Mutational analysis of a minibinder against a DJ-1/PfpI domain-containing protein

The target was a DJ-1/PfpI domain-containing protein from Verrucomicrobiota.

Target sequence: MKAKTALIILHEDFEEVEAICPIDILDRGGVAVTLASREATLEVKGRSNVVIKADVLLDAVKNKTFDALILPGGPGTPRMVGDSRILEMVKIHHQDGHYIGAICAAPSVLQAAGIMEGHKYTAHPCTRPVLPNPVPNVNTVVDGQLITSYGPGGAM

Starting binder sequence: GKSKKEQELEEEKKRFQKAIDELERILEFIKKLKEKAKKSKGKKDKEDEEKFLDKMESNLEFALEILKKLLKDLENN

Predicted structure:
Amino acid sequence: MKAKTALIILHEDFEEVEAICPIDILDRGGVAVTLASREATLEVKGRSNVVIKADVLLDAVKNKTFDALILPGGPGTPRMVGDSRILEMVKIHHQDGHYIGAICAAPSVLQAAGIMEGHKYTAHPCTRPVLPNPVPNVNTVVDGQLITSYGPGGAM
Amino acid sequence: GKSKKEQELEEEKKRFQKAIDELERILEFIKKLKEKAKKSKGKKDKEDEEKFLDKMESNLEFALEILKKLLKDLENN
């Protein structure tokens, strides 16, 4: 029986390892992982042309909460920054005290949702215009409910 | 004895902890590989190896920290 839940949101041009790694690891721990497609169909193509079939479309879960909301990065991250459904989900998970993970460029989504004020974080250098003060020289920052990670693979 | 719900919770915590222990061992190994890569003499090989190891470490550490938080929630209930 799985007591904890996680949602991972996939978007066109996502960094595949940043989704697959938490999928595999959280599943090993027994977390019930749901994959949601931000796109019009369940099939989401990553930046390296790997197609992953999500479990649900984002609209089907946009009003639900999970113990952890997880945002992979990649070149397609602006698609999430511009998606009010995702921004609202971030706000609600933050308000309700659920964990929020964002790696690579994806911390910019947390900034766009307005929940980064006062938090320590790290993120890919491409986010510097909107997230100018990362914790230096660390791969991952845990600050309360927020888990952020540098994710250098997303820039490649 | 323990109730069925309590037994299931203990098994869940054990599954979380086992996954955490395995990942921490992998991260220790990656740190050793990063130290070896910093000592490599070939400039191009050093840069490629460091990038790969940073990518592996960052992704694994990200997922591990989320797993640890979820385990902490189980332990605090």

All structures and binding outcomes described here were computed rather than measured.

1. The first trial made Phe62Met + Leu67Tyr in the binder's second helix. Phe62 lay against target strand residues Ile70, Gly101, Ala102, Ile103, Ile147 and Ser149, while Leu67 touched target Leu26. The pair left predicted binding about the same, so the starting design remained the current lead. Met62 filled much of the same pocket, and Tyr67 hydrogen-bonded to the target backbone at Ile25, Leu26 and Gly29. Either both were tolerated or their effects cancelled.

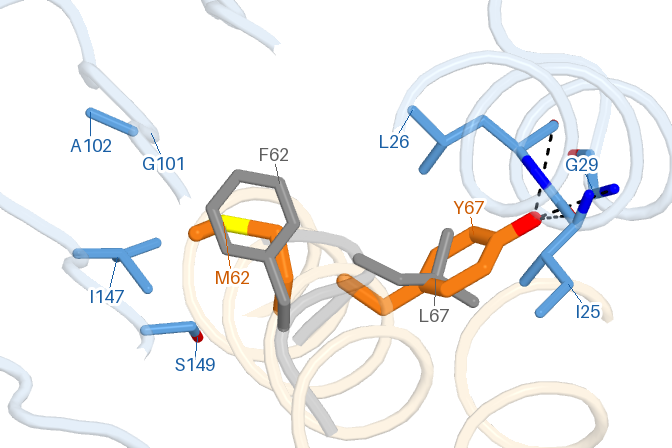
Phe62Met + Leu67Tyr near target Ile25, Leu26, Gly101 and Ile147, with old side chains gray, new ones orange and target residues blue. Throughout, dashed lines are the polar contacts of just the one model drawn; the discussion ignores those that don't recur across predictions.

2. Glu61Asp + Phe62Tyr + Lys69Phe altered the pocket residue, a hydrogen-bond partner of target Thr140 (Glu61) and a neighbor of target Tyr99 (Lys69). The combination was predicted to impair binding severely and was discarded. Asp61 kept its hydrogen bond, Tyr62 bonded to the backbone of target Gly101 and Ala102, and Phe69 additionally reached target Val142 and Ile147. These contacts did not explain the loss, although burying a hydroxyl can cost more than its hydrogen bonds repay.

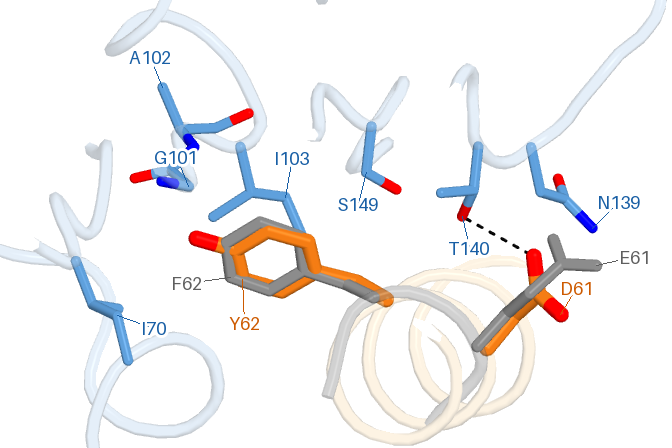
Phe62Tyr + Glu61Asp with target Gly101, Ala102 and Thr140.

3. Glu61Tyr + Phe62Tyr again changed the binder's partner for target Thr140 and its pocket residue. With these mutations, predicted binding went down, and the lead stood. Tyr62 made the same backbone bonds, while Tyr61 rested on target Asn139 and Thr140 without hydrogen bonding. Binder Glu57 and Ser58 also lost bonds to target Asn139 and Ser149, respectively. The shared Tyr62 was a plausible culprit, but was never tested alone.

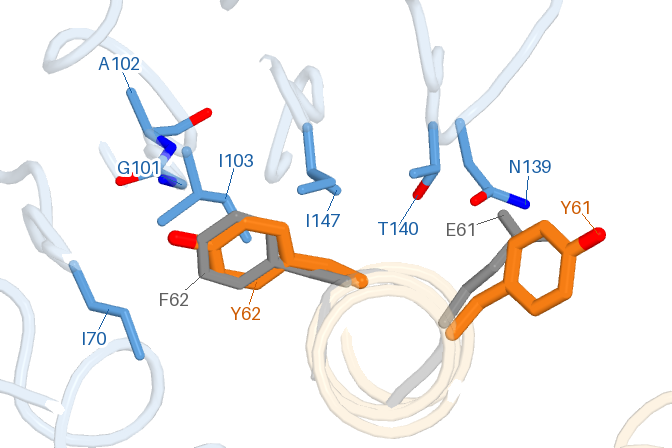
Phe62Tyr + Glu61Tyr with target Gly101, Ala102, Asn139 and Thr140.

4. Lys51Gly + Leu70Val replaced a lysine with no stable target contact and a leucine touching target Lys4, Val31, Asp67 and Tyr99. This variant was predicted to bind far more loosely and was dropped. Val70 reached only Lys4, suggesting that it was too short for the site. The flexible glycine may also have destabilized the second helix.

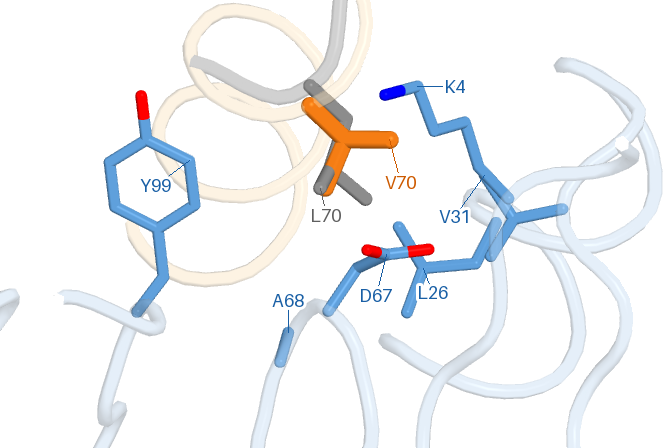
Leu70Val with target Lys4, Val31, Asp67 and Tyr99.

5. In Lys55Arg + Phe62Trp + Leu74Met, the original Lys55 formed a salt bridge with target Glu15, Phe62 occupied the pocket and Leu74 touched target Lys4. Once the mutations were introduced, the design became a weaker binder in the prediction and was set aside. Arg55 kept the salt bridge, Met74 shifted to target Met1, and Trp62 added contacts with target Pro22 and Thr148. The larger ring may have crowded the pocket despite touching more of it.

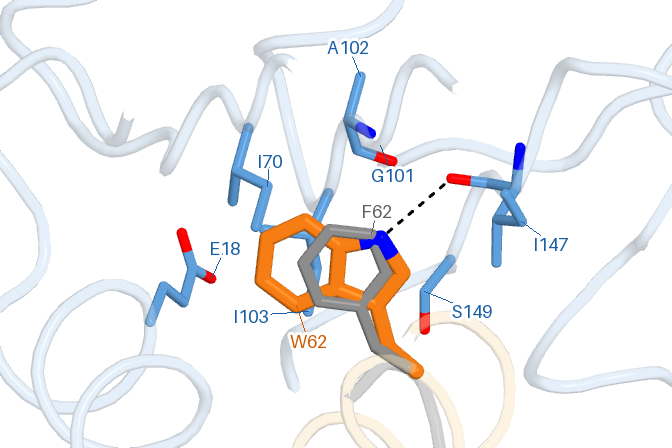
Phe62Trp with target Ile70, Ala102, Ile103 and Ile147.

6. Glu57Asn + Leu60Asn + Glu61Arg replaced two glutamates hydrogen-bonded to target Asn139 and Thr140, and a leucine resting on target Cys21. The set rendered the modelled binder less sticky and was not kept. Both asparagines only grazed the target, and Arg61 met Thr140 without a hydrogen bond. The combined loss of polar bonds and nonpolar packing was a likely cause.

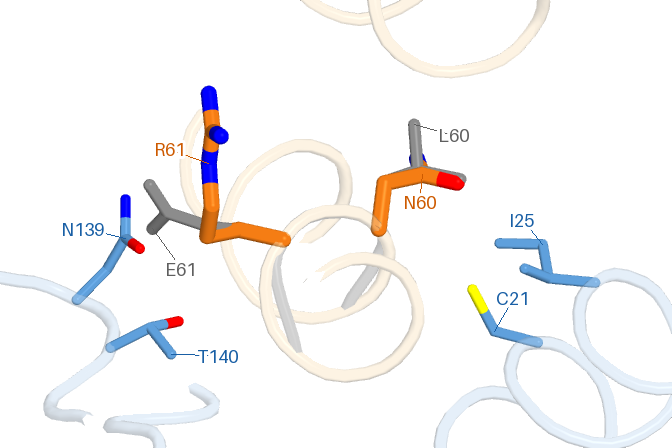
Glu61Arg + Leu60Asn with target Cys21, Ile25, Asn139 and Thr140.

7. Ala19Arg + Asn59Asp changed one residue in each binder helix. Ala19 touched target Arg28, and Asn59 lay against target Val17, Glu18 and Cys21. The pair was predicted to weaken binding, leaving the lead unchanged. Arg19 formed a salt bridge with target Asp24 but sat close to Arg28, while Asp59 approached Glu18. Repulsion between like charges may have contributed at either site.

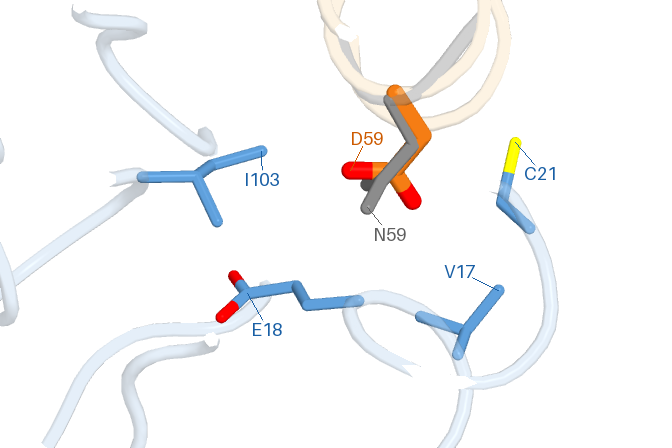
Asn59Asp with target Val17, Glu18 and Cys21.

8. Lys55Met + Leu70Phe replaced the salt-bridge partner of target Glu15 and the leucine beside target Lys4, Val31, Asp67 and Tyr99. With this pair, predicted binding went up, and the variant became the current lead. Phe70 retained the leucine's neighbors and added target Ala68, whereas Met55 only brushed target Pro152. Fuller packing by the ring was a plausible reason, though it was not isolated. The salt bridge appeared dispensable.

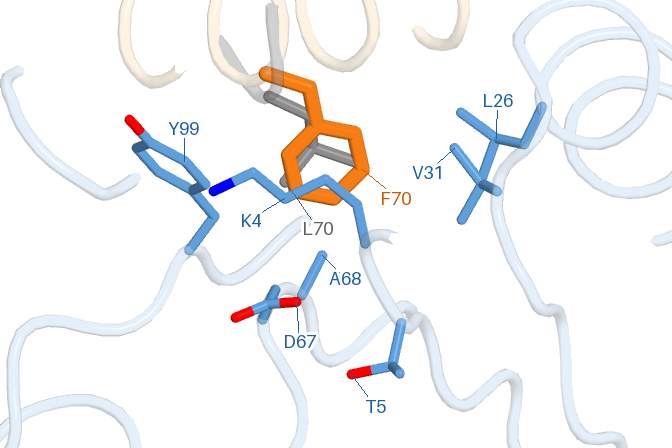
Leu70Phe with target Lys4, Val31, Asp67, Ala68 and Tyr99.

9. Ala19Val + Lys38Arg + Glu65Gln came next. Ala19 touched target Arg28, Lys38 had no lasting contact and Glu65 lay on target Val142. The variant was predicted to bind more tightly and took over as the current lead. All three positions kept their previous contact patterns, while binder Glu61 gained packing against target Asn139 and Thr140. A neutral glutamine may have suited the nonpolar Val142 better, but the contacts singled out no mutation.

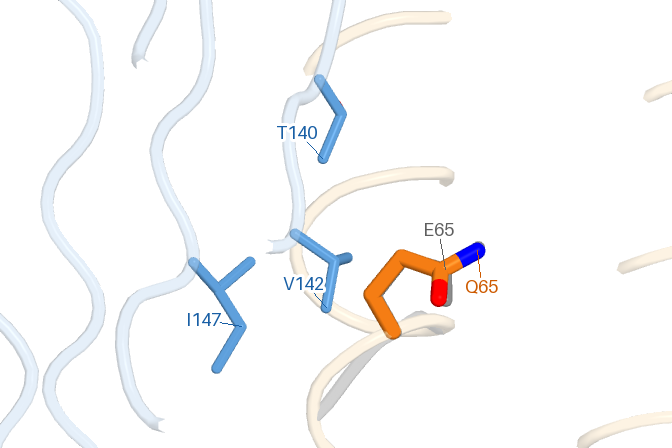
Glu65Gln with target Thr140, Val142 and Ile147.

10. Asn59Asp + Leu74Gln changed the asparagine beside target Val17, Glu18 and Cys21, and the leucine on target Lys4. The design became a weaker binder by prediction and was rejected. Asp59 kept its neighbors but again placed a negative charge near Glu18, and Gln74 made only marginal contact. The repeated loss with Asp59 suggested repulsion, although the glutamine could also have contributed.

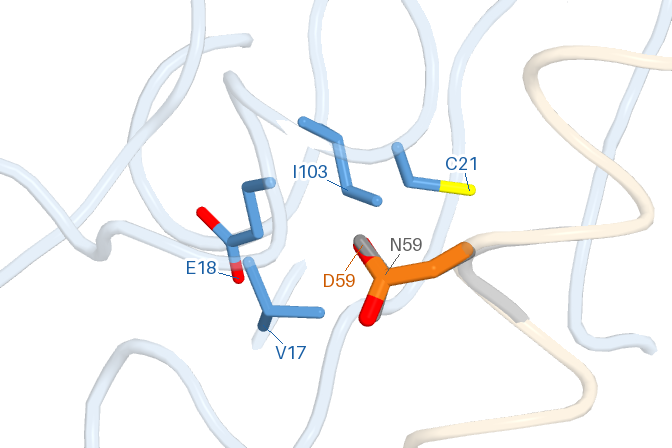
Asn59Asp with target Val17, Glu18, Cys21 and Ile103.

11. Phe16Leu + Lys51Arg altered a first-helix ring touching target Gly29 and Val31, and a lysine that skimmed target Ala155. The pair rendered the modelled binder no more or less sticky, and the lead was retained. Leu16 touched only Gly29, and Arg51 remained peripheral. The ring's contact with Val31 apparently mattered little.

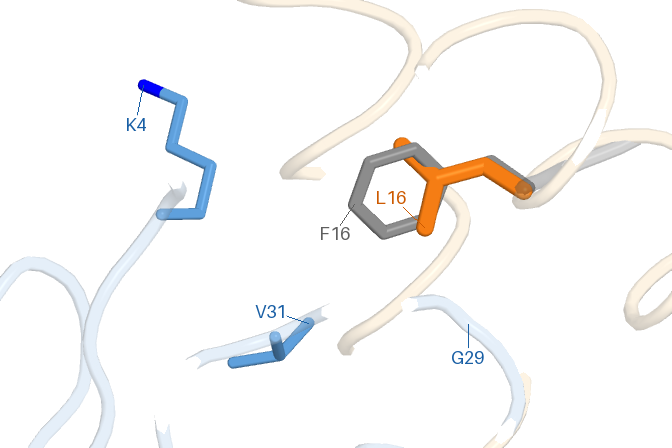
Phe16Leu with target Lys4, Gly29 and Val31.

12. Lys51Arg + Ile66Thr + Phe70Arg combined the same lysine mutation with changes to Ile66, which touched target Leu26 and Ile70, and Phe70, which spanned target Lys4, Val31, Asp67, Ala68 and Tyr99. The set was expected to impair binding greatly, going by the model, and was abandoned. No reliable bound arrangement emerged, so new contacts could not be assigned. Because Arg51 had been tolerated, suspicion fell on the two polar replacements of hydrophobic residues.

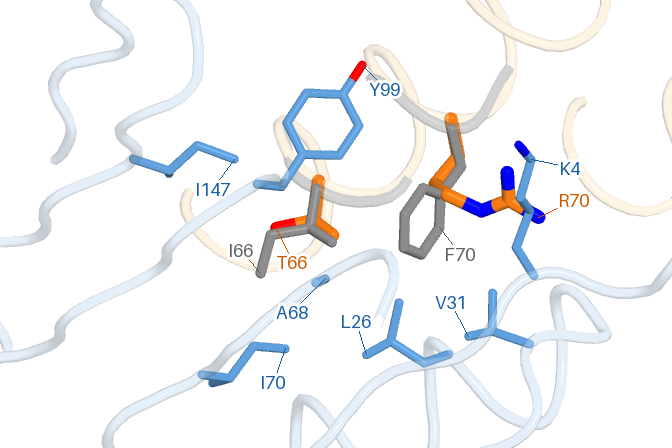
Phe70Arg + Ile66Thr with target Lys4, Leu26, Val31, Ile70 and Tyr99.

13. Arg15Gln + Ser58Gln + Lys69Pro changed three hydrogen-bonding residues. Arg15 bonded to target Gly29, Ser58 to target Ser149 and Gly151, and Lys69 to target Tyr99 and Gly144. Predicted binding fell sharply, and the lead stood. Gln15 bonded instead to the backbone of target Arg28, but Gln58 and Pro69 kept none of the old bonds. Glutamine was perhaps too long for the serine's niche, and proline may have distorted the helix.

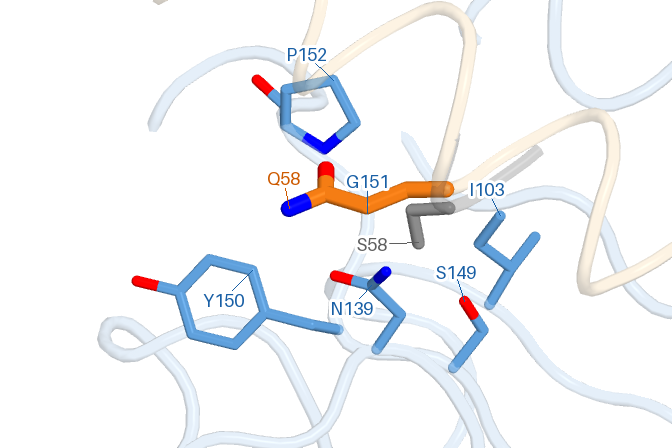
Ser58Gln with target Asn139, Ser149, Gly151 and Pro152.

14. In Glu57Tyr + Lys69Phe + Phe70Asp, the original Glu57 scarcely reached target Asn139, Lys69 engaged target Tyr99 and Gly144, and Phe70 covered the patch around target Val31. The variant was predicted to bind much more loosely and was discarded. Tyr57 lay on Asn139, and Phe69 spread onto target Val142, Gln145 and Ile147 but lost the Gly144 bond. Asp70 touched only target Lys4. As with valine, a short side chain probably left this patch underfilled, though Phe69 had also accompanied a large loss before.

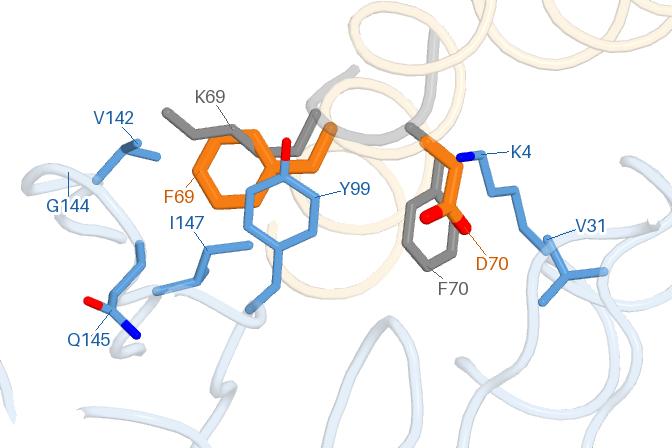
Phe70Asp + Lys69Phe with target Lys4, Val31, Tyr99 and Val142.

15. Glu57Pro + Asn59Thr + Leu67Arg replaced the glutamate near target Asn139, the asparagine beside target Glu18 and the leucine on target Ile25 and Leu26. The design became a far weaker binder in the model and was dropped. Its placement on the target was too uncertain to interpret. A proline within the helix and a charge against nonpolar residues were both plausible causes.

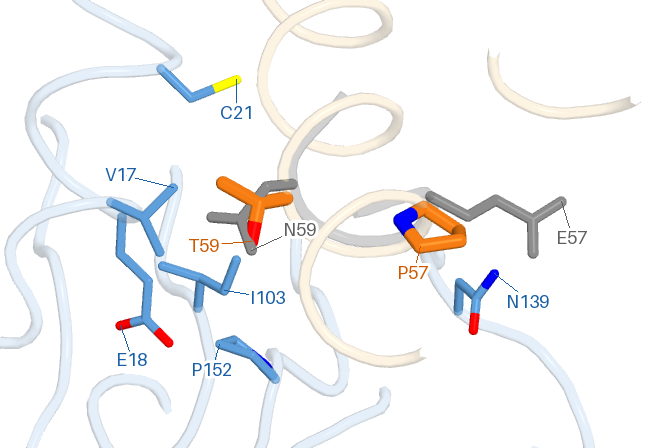
Asn59Thr + Glu57Pro with target Val17, Glu18, Cys21 and Asn139.

16. Lys14Gln + Lys51Arg changed one lysine without steady target contact and another just within reach of target Ala155. The pair left the modelled binder about as sticky as before, so the lead was kept. Neither new side chain engaged the target consistently, which probably explained the indifference.

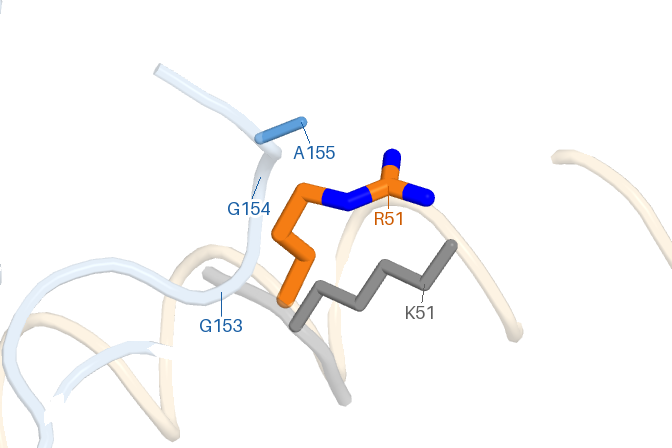
Lys51Arg with target Gly153, Gly154 and Ala155.

17. Phe29Glu + Glu50Met + Ala63Val altered two positions with no persistent target contact and an alanine touching target Ile25. The set was predicted to improve binding and became the current lead. Glu29 and Met50 stayed off the interface, while Val63 met target Cys21, Pro22, Ile25 and Leu26. Better filling of this nonpolar hollow was the likeliest explanation, although indirect effects of the other two could not be excluded.

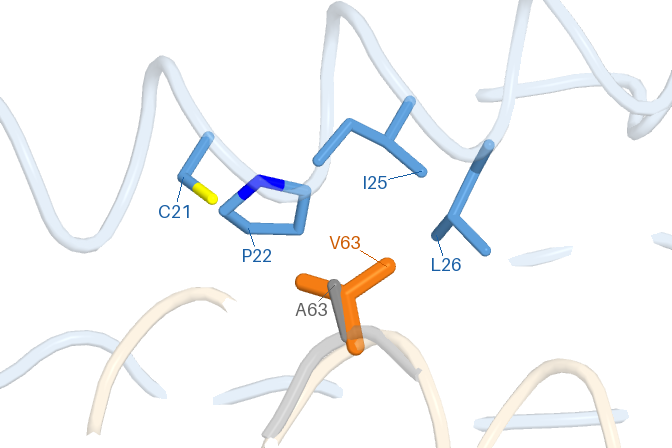
Ala63Val with target Cys21, Pro22, Ile25 and Leu26.

The best design overall carried Ala19Val + Phe29Glu + Lys38Arg + Glu50Met + Lys55Met + Ala63Val + Glu65Gln + Leu70Phe. Its interface was confidently modelled, and it was predicted to bind far better than the starting design.

Final binder sequence: GKSKKEQELEEEKKRFQKVIDELERILEEIKKLKEKARKSKGKKDKEDEMKFLDMMESNLEFVLQILKKFLKDLENN

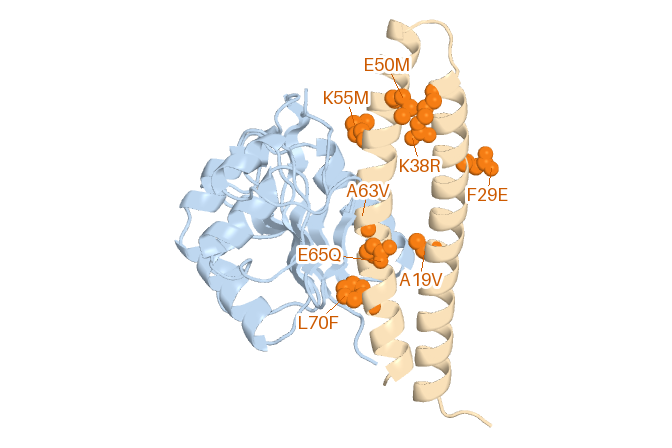
The final complex, with the target pale blue, the binder pale orange and side chains that differ from the start as orange spheres.

The predictions favored an interface carried mainly by hydrophobic residues along the binder's second helix. Position 62 suited phenylalanine, or possibly methionine, in the pocket lined by target Ile70, Ala102, Ile103 and Ile147. Position 70 suited a large nonpolar ring between target Val31 and Tyr99. Valine at 63, isoleucine at 66 and leucine at 67 completed the core against target Pro22, Ile25, Leu26 and Ile70. Around it, the favored designs had a small hydrogen-bonding serine at 58 for target Ser149 and Gly151, a neutral asparagine at 59 beside target Glu18, glutamine at 65 over target Val142 and lysine at 69 near target Tyr99 and Gly144. Binder positions 14, 16 and 51 tolerated the modest changes paired in trials 11 and 16.

Because mutations always came in groups, each preference remained an inference. On that basis, the predictions argued against tyrosine or tryptophan at 62, short or charged residues at 70, polar replacements at 66, arginine at 67, phenylalanine at 69, a negative charge near target Glu18, and proline or glycine within the second helix.